Scientist: How does a nanobody grip a site where oily side chains lie among charged ones, many of them on loops? The target is a GAF domain-containing protein from Alphaproteobacteria, possibly just one domain of it: MFPVPYNDAQRLKSLESYKILDTPTEEAFDHLTRLARAEFGTPFTMLSLVDSTRQWCKSRQGFDAVETPRDMAFCSHTILSDEPLVILDATRDARFRCSPLVCHKPGIRFYAGAPLINREGLRLGSFCVMDTEACAGFPLEEVRELQDFAHFAMQLIEMRRPVEHMSLPTPEREHPAKGTFEPSLVFLTPKDRHWPH

The starting nanobody is: QVQLQESGGGLVQPGGSLRLSCSASGSTSRIYESGWYRQALGKQRELVANIGLFGMTNYIDSVKGRFTISRDNAKNMVYLQMNSLKPEDTAVYFCNAQQFSLRAGGKEYDYWGQGTQVTVSS

In silico complex, binder last:
Amino acid sequence: MFPVPYNDAQRLKSLESYKILDTPTEEAFDHLTRLARAEFGTPFTMLSLVDSTRQWCKSRQGFDAVETPRDMAFCSHTILSDEPLVILDATRDARFRCSPLVCHKPGIRFYAGAPLINREGLRLGSFCVMDTEACAGFPLEEVRELQDFAHFAMQLIEMRRPVEHMSLPTPEREHPAKGTFEPSLVFLTPKDRHWPH
Amino acid sequence: QVQLQESGGGLVQPGGSLRLSCSASGSTSRIYESGWYRQALGKQRELVANIGLFGMTNYIDSVKGRFTISRDNAKNMVYLQMNSLKPEDTAVYFCNAQQFSLRAGGKEYDYWGQGTQVTVSS
Repeated sequence: MFPVPYNDAQRLKSLESYKILDTPTEEAFDHLTRLARAEFGTPFTMLSLVDSTRQWCKSRQGFDAVETPRDMAFCSHTILSDEPLVILDATRDARFRCSPLVCHKPGIRFYAGAPLINREGLRLGSFCVMDTEACAGFPLEEVRELQDFAHFAMQLIEMRRPVEHMSLPTPEREHPAKGTFEPSLVFLTPKDRHWPH
Repeated sequence: QVQLQESGGGLVQPGGSLRLSCSASGSTSRIYESGWYRQALGKQRELVANIGLFGMTNYIDSVKGRFTISRDNAKNMVYLQMNSLKPEDTAVYFCNAQQFSLRAGGKEYDYWGQGTQVTVSS
């Protein structure tokens, strides 16, 4: 049994409203995952959405599968918190050390994922990077960069909803709050990084 | 909890092609690896090909370049495309699925189909 957010029914209903599941690949999302793969230097990158029983990839780099069962996926845990999930060595994490992703091919060791948080504060999925080699650290600057990729990905997803549901815009220079006051989530890149807006 | 049904076997001439299909039903959501095994008369069952998480595939050396395993998750189907068939490929082909259970520290369970005969003869 995988962990389920308190509001999972509401979260899943919101996810359905975007009409993004099982859609073809789109260059805008693939460009973003390609940039992230180059930036972080990891063999695997994905933009994933967590459905009721599966984690489904809108975009992926480094592998040829569009989904993973929800109870095996790292991203099923990323959606439990507004904070990015960072696992430096999955063989040393009690949640994942027995997972088939760790014990069999691909043999994942490192995972970092930032939640895709919509304007209502619901965590639809994850923008994440993975490696088969353990990582000694993942500094705050890189955590913030990953959050920026997640923010851009979520902006692309938001554009899929009907215009009337988008009549109440949120300021783009701040992280969307998930019903929390935490301004420590920054949508914007660290100040030394430029993003097209 | 998982039921597997093979189809697509038959008689074919050397150099021919067949496509095996495996339909999975039941509690399929935690299957992490699916594959095809074969057993020739008088021999032990051997792996032919499997497909796992992230789409990673393995093939026994004797079939590389000739056989392709693929998966359609929406239909709960696994396929084995067999090209350039040789008499040595004659066997009963079995579908296999491996399922992960979080109970008791991540136990793994195997499911098998009943098999489909492939015969390659001149």

Colleague: It has to cover nonpolar surface while accommodating the polar groups nearby. All structures and binding outcomes here come from computation rather than measurement. Numbering runs sequentially along each chain, not by an antibody scheme. Each design is compared with the baseline, the best one so far.

Scientist: How does F100W, in CDR3, look for binding?

Colleague: Promising: predicted binding improves, and this becomes the baseline. Phenylalanine rests against target M72, C98 and P100. Tryptophan keeps M72 and P100, reaches target D71 and S99, and hydrogen-bonds to the C98 backbone. Its larger ring and NH donor may both help in this setting.

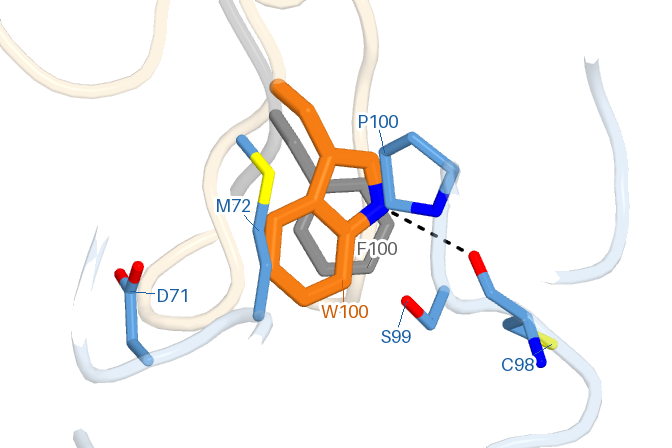
F100W beside target D71, M72, C98, S99 and P100, with the old side chain gray, the new one orange and target residues blue. In every panel, a dashed line is a polar contact in that particular model; some don't hold up in repeat predictions, and the text doesn't count them.

Scientist: Would F54G, in CDR2, be a step backward?

Colleague: Yes, modelled binding worsens sharply. The ring lies against target F44, F63, L101, P106 and M130, while its backbone hydrogen-bonds to that of target D64. With glycine, no reliable bound arrangement emerges, probably because this hydrophobic pocket is left empty.

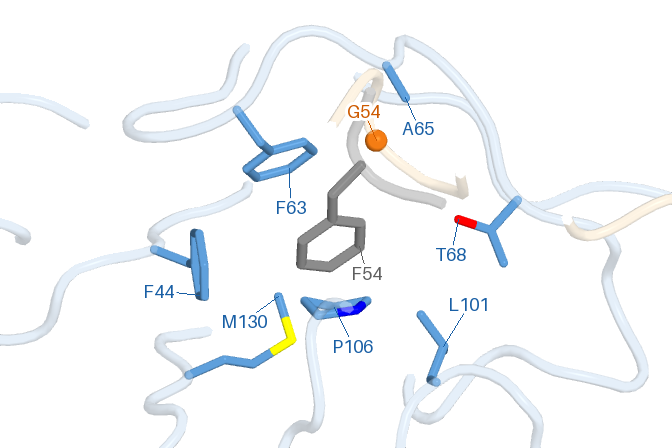
F54G laid onto the earlier design's pose, among target F44, F63, L101, P106 and M130.

Scientist: Is binding worse or better with Y32L in CDR1 and E108S in CDR3?

Colleague: Much worse, by prediction. Binder Y32 contacts target M72, P100 and H104, and binder E108 hydrogen-bonds to that histidine. The variant cannot be placed with confidence. Shrinking both partners of the histidine may be responsible, but their effects cannot be separated.

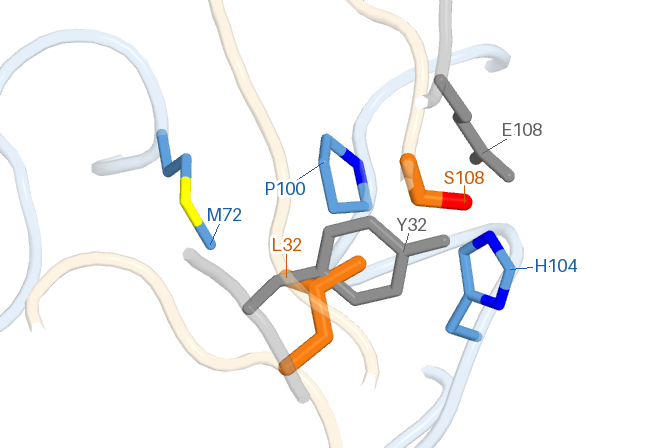
Y32L and E108S with target M72, P100 and H104.

Scientist: How do R30G and Y32F, both in CDR1, look?

Colleague: Very promising: computed binding improves greatly, and both enter the baseline. Glycine gives up arginine's salt bridge to target D71 and only grazes target M72. Phenylalanine keeps tyrosine's partners without the hydroxyl. Binder L102 now leans on target D71, and binder E108 on target H104. Removing arginine may make room for CDR3, though either replacement could contribute.

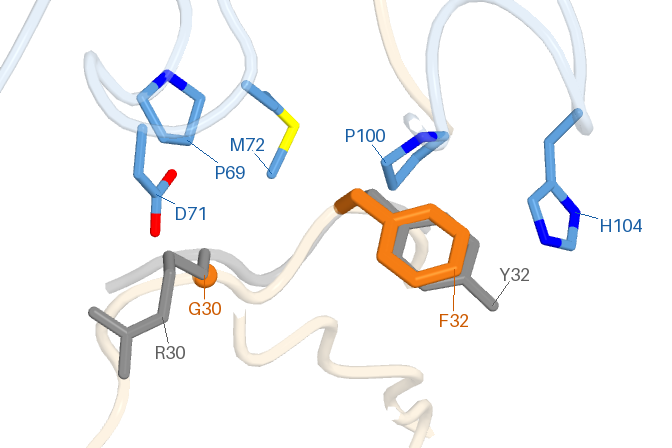
R30G and Y32F with target P69, D71, M72, P100 and H104.

Scientist: Would L53Q in CDR2 with E108I in CDR3 set the binder back?

Colleague: Yes, predicted binding falls steeply, leaving no dependable picture of the complex. Binder L53 sits against target M72, P100 and L101, a nonpolar patch that probably suits glutamine poorly. Isoleucine also cannot supply glutamate's hydrogen bond to target H104, so either change may matter.

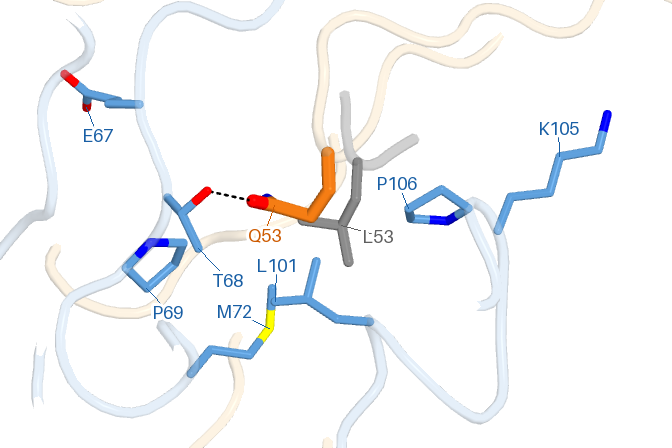
L53Q with target residues including P69, M72 and L101.

Scientist: Is binding worse or better with G30R in CDR1 and L102A in CDR3?

Colleague: Worse, in the model. Arginine regains its salt bridge to target D71. Leucine covers target M1, F2 and D71, whereas alanine only brushes M1. The restored charge pair evidently doesn't outweigh the costs of this combination.

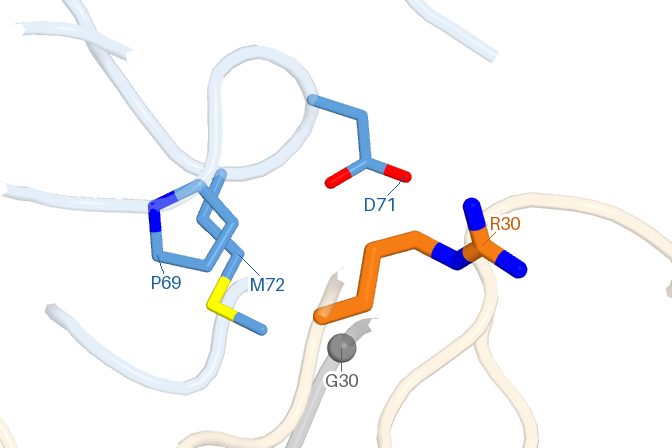
G30R with target P69, D71 and M72.

Scientist: How do L53I and F54N look in CDR2?

Colleague: Very poor; expected binding deteriorates badly, with no trustworthy placement. Isoleucine changes the shape presented to target M72, P100 and L101, and asparagine offers a small polar amide to the pocket around target F44 and F63. Losing the ring is a plausible cause, as with F54G, but L53I's share is unknown.

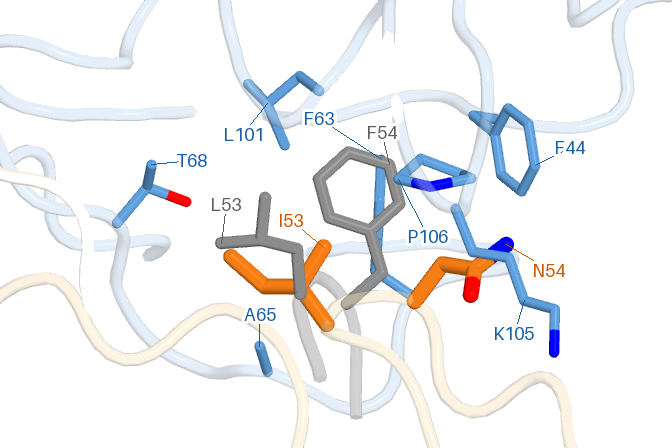
L53I and F54N with target residues including F44, F63, L101 and P106.

Scientist: Would L102S and R103L, in CDR3, be a step backward?

Colleague: No, a predicted step forward, and both join the baseline. At binder position 102, leucine's packing against target M1, F2 and D71 gives way to a serine that touches M1 and hydrogen-bonds to its backbone. Serine also bonds to D71 through both side chain and backbone. Binder position 103 only skims M1 before and after. The new bonds may help, as may removing arginine's charge.

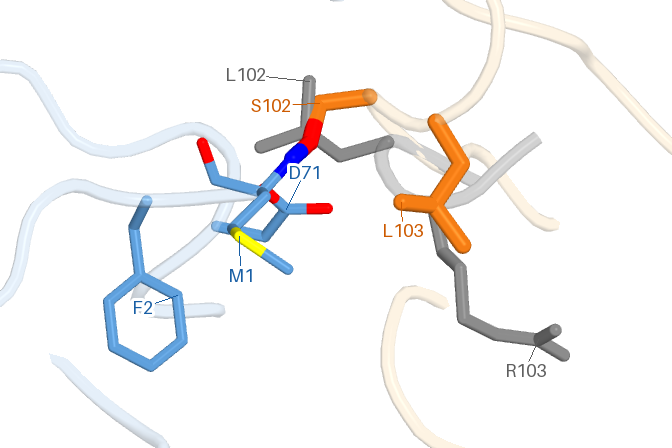
L102S and R103L with target M1, F2 and D71.

Scientist: Is binding worse or better with G30R alone?

Colleague: Worse, as computed. Glycine lightly touches target P69 and M72. Arginine forms its salt bridge with target D71, but binder S102 loses its hydrogen bonds to that aspartate. CDR1 and CDR3 appear to compete for the same partner.

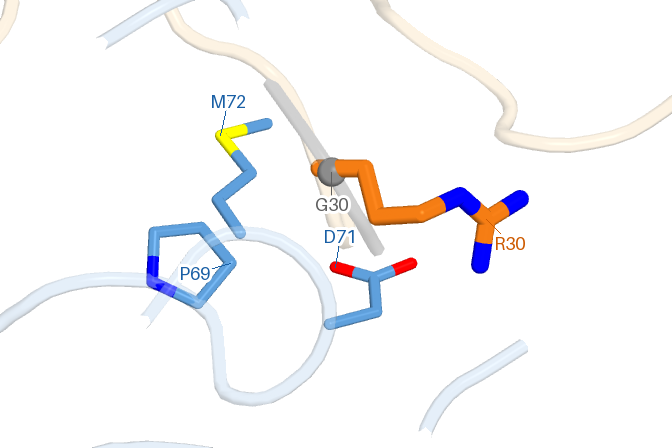
G30R beside target P69, D71 and M72.

Scientist: How do S102Y and L103F look in CDR3?

Colleague: Unremarkable, with predicted binding about unchanged, so the baseline stays. Tyrosine trades serine's hydrogen bonds for packing against target M1 and F2, and phenylalanine meets M1 more fully than leucine does. Added nonpolar contact may offset the lost bonds.

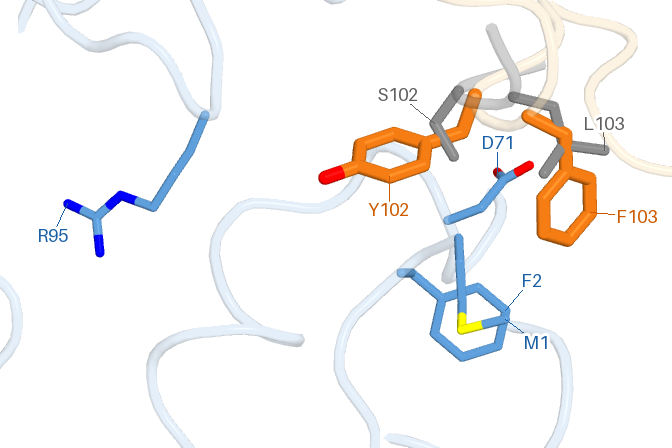
S102Y and L103F with target M1, F2, D71 and R95.

Scientist: Would W100L with S102G, in the same loop, be a step backward?

Colleague: Yes, a large one in modelled binding. Leucine retains target M72 and P100 but loses tryptophan's contacts with target D71, C98 and S99, including the hydrogen bond. Glycine makes no lasting contact where serine holds target M1 and D71. Weakening both CDR3 attachments together may explain the drop.

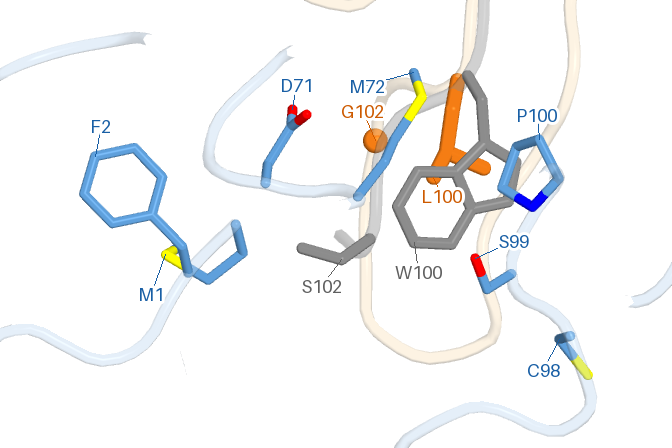
W100L and S102G with target residues including M1, D71, M72, C98 and P100.

Scientist: Is binding worse or better with G30Q in CDR1 and S102G in CDR3?

Colleague: Worse, by prediction. Glutamine reaches target D71 and hydrogen-bonds to it, while the new glycine has only a backbone bond to target M1. Again a longer side chain at binder position 30 engages D71 without a net benefit, although losing serine confounds the comparison.

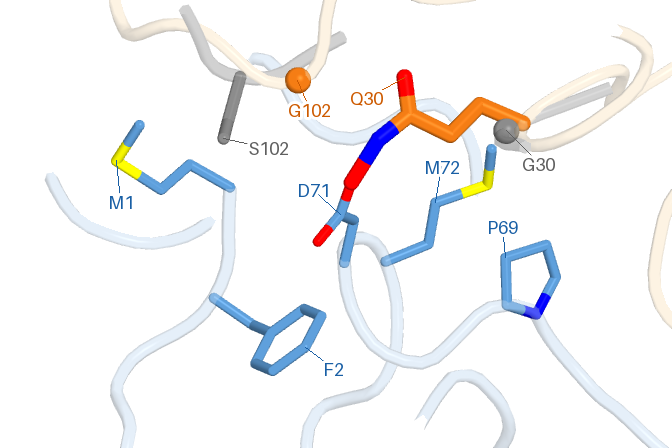
G30Q and S102G with target M1, F2, P69, D71 and M72.

Scientist: How do W100I and G105S look in CDR3?

Colleague: Unremarkable: computed binding holds about level, and neither is kept. Of tryptophan's partners, isoleucine retains only target P100, and serine loses glycine's faint touch on target C98. Binder S102 also loses its hydrogen bonds to target M1 and D71, while binder L103 gains contact with target S99. The contacts don't explain why so much loss is tolerated.

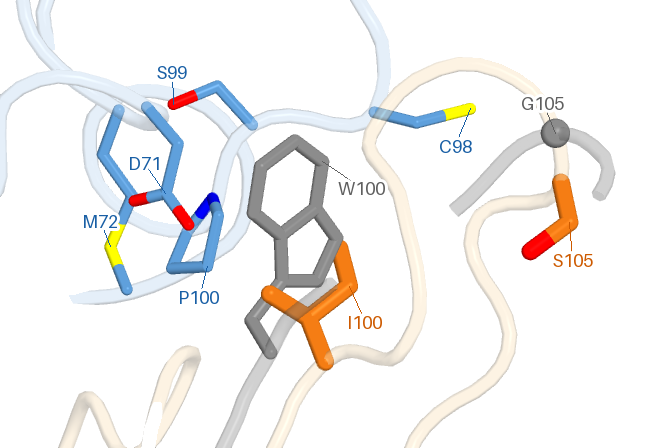
W100I and G105S with target D71, M72, C98, S99 and P100.

Scientist: Would N58D, in CDR2, set the binder back?

Colleague: No, in predicted binding it is more like standing still, so asparagine stays. It has no stable target partner, whereas aspartate forms a salt bridge with target K105. The cost of drawing both charges away from water may cancel their attraction.

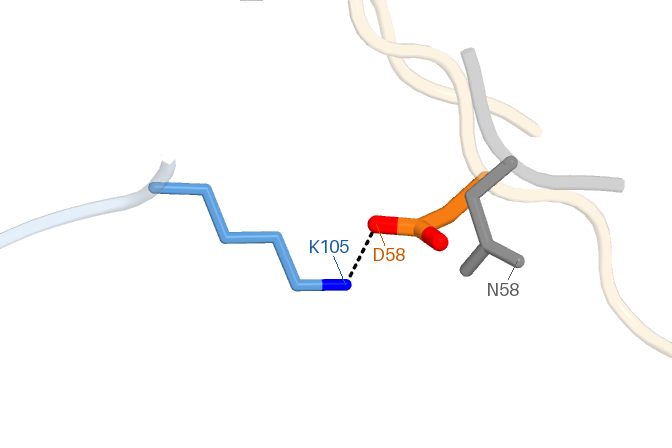
N58D with target K105.

Scientist: Is binding worse or better with G55I, in CDR2?

Colleague: Far worse, in the model. Glycine hardly meets target A65, while isoleucine presses against target D64 and A65. However, binder F54 loses its backbone bond to D64 and its contact with target L101, and binder L53 loses target M72. The added bulk seems to dislodge its neighbours.

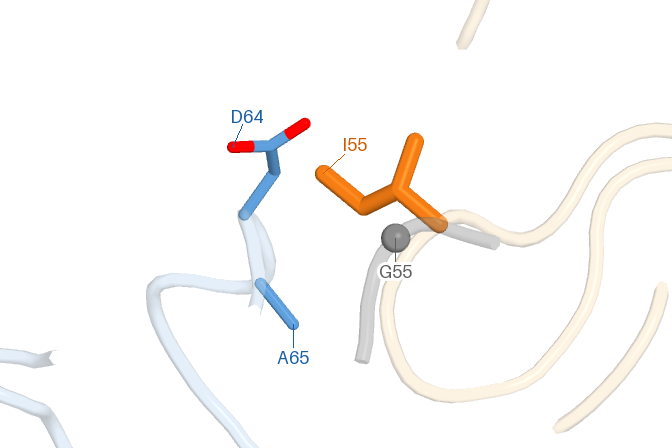
G55I with target D64 and A65.

Scientist: How does Q98A, in CDR3, look?

Colleague: Unremarkable, with expected binding about the same and the baseline retained. Glutamine only grazes target H104, and alanine has no persistent contact, so there is probably little to lose.

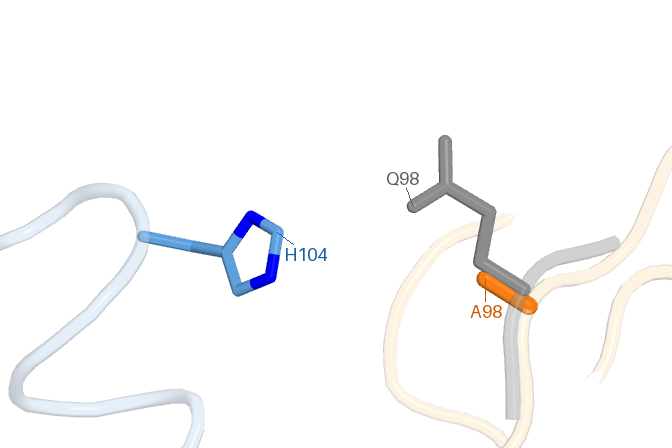
Q98A with target H104.

Scientist: Would W100F, restoring the original CDR3 residue, be a step backward?

Colleague: No, predicted binding roughly stands still, and tryptophan stays. Phenylalanine loses the contact and hydrogen bond with target C98 but covers target D71, M72, S99 and P100, a wider reach than in the starting design. Tryptophan's earlier advantage may depend on the surrounding residues.

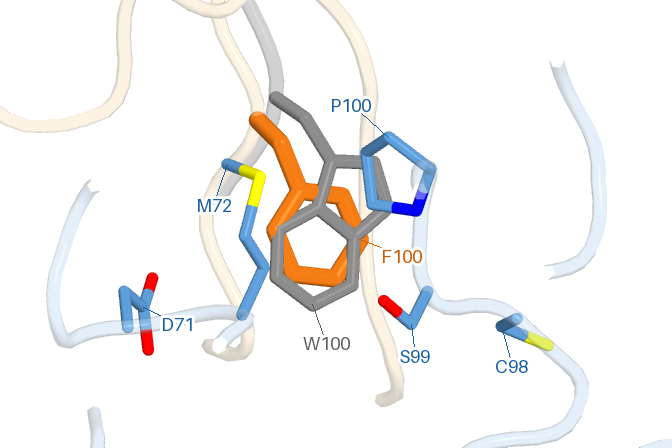
W100F with target D71, M72, C98, S99 and P100.

Scientist: Which design comes out best overall?

Colleague: The one carrying R30G, Y32F, F100W, L102S and R103L. Its predicted binding is far better than the starting design's, with moderate confidence in the modelled interface. Its sequence is: QVQLQESGGGLVQPGGSLRLSCSASGSTSGIFESGWYRQALGKQRELVANIGLFGMTNYIDSVKGRFTISRDNAKNMVYLQMNSLKPEDTAVYFCNAQQWSSLAGGKEYDYWGQGTQVTVSS

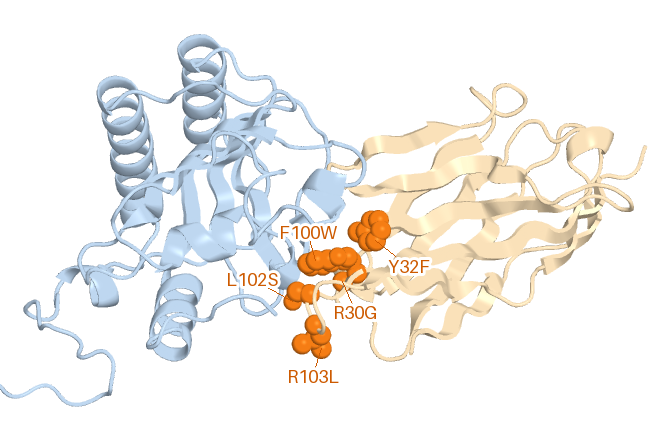
The whole final complex, with the target pale blue, the binder pale orange and side chains that differ from the start as orange spheres.

Scientist: What does this target want from a binder?

Colleague: The predictions favor a hydrophobic core: binder F54 in the pocket around target F44, F63 and M130, binder L53 against target M72, P100 and L101, and glycine at binder position 55 to leave them room. They also favor an aromatic ring at binder position 32 and glutamate at 108, both beside target H104, though the evidence for these and for L53 comes from paired replacements.

CDR3 has more latitude. Tryptophan or phenylalanine serves at binder position 100, and isoleucine is tolerated in one combination. Binder position 102 can use a hydrogen-bonding serine or, alongside L103F, a tyrosine that packs. Glycine is favored at binder position 30, apparently leaving target D71 available to CDR3.

The predictions argue against removing the binder's ring at 54, adding bulk at 55, restoring arginine at 30, or trimming 100 and 102 together. They favor a new contact only when it is worth more than the contacts it displaces.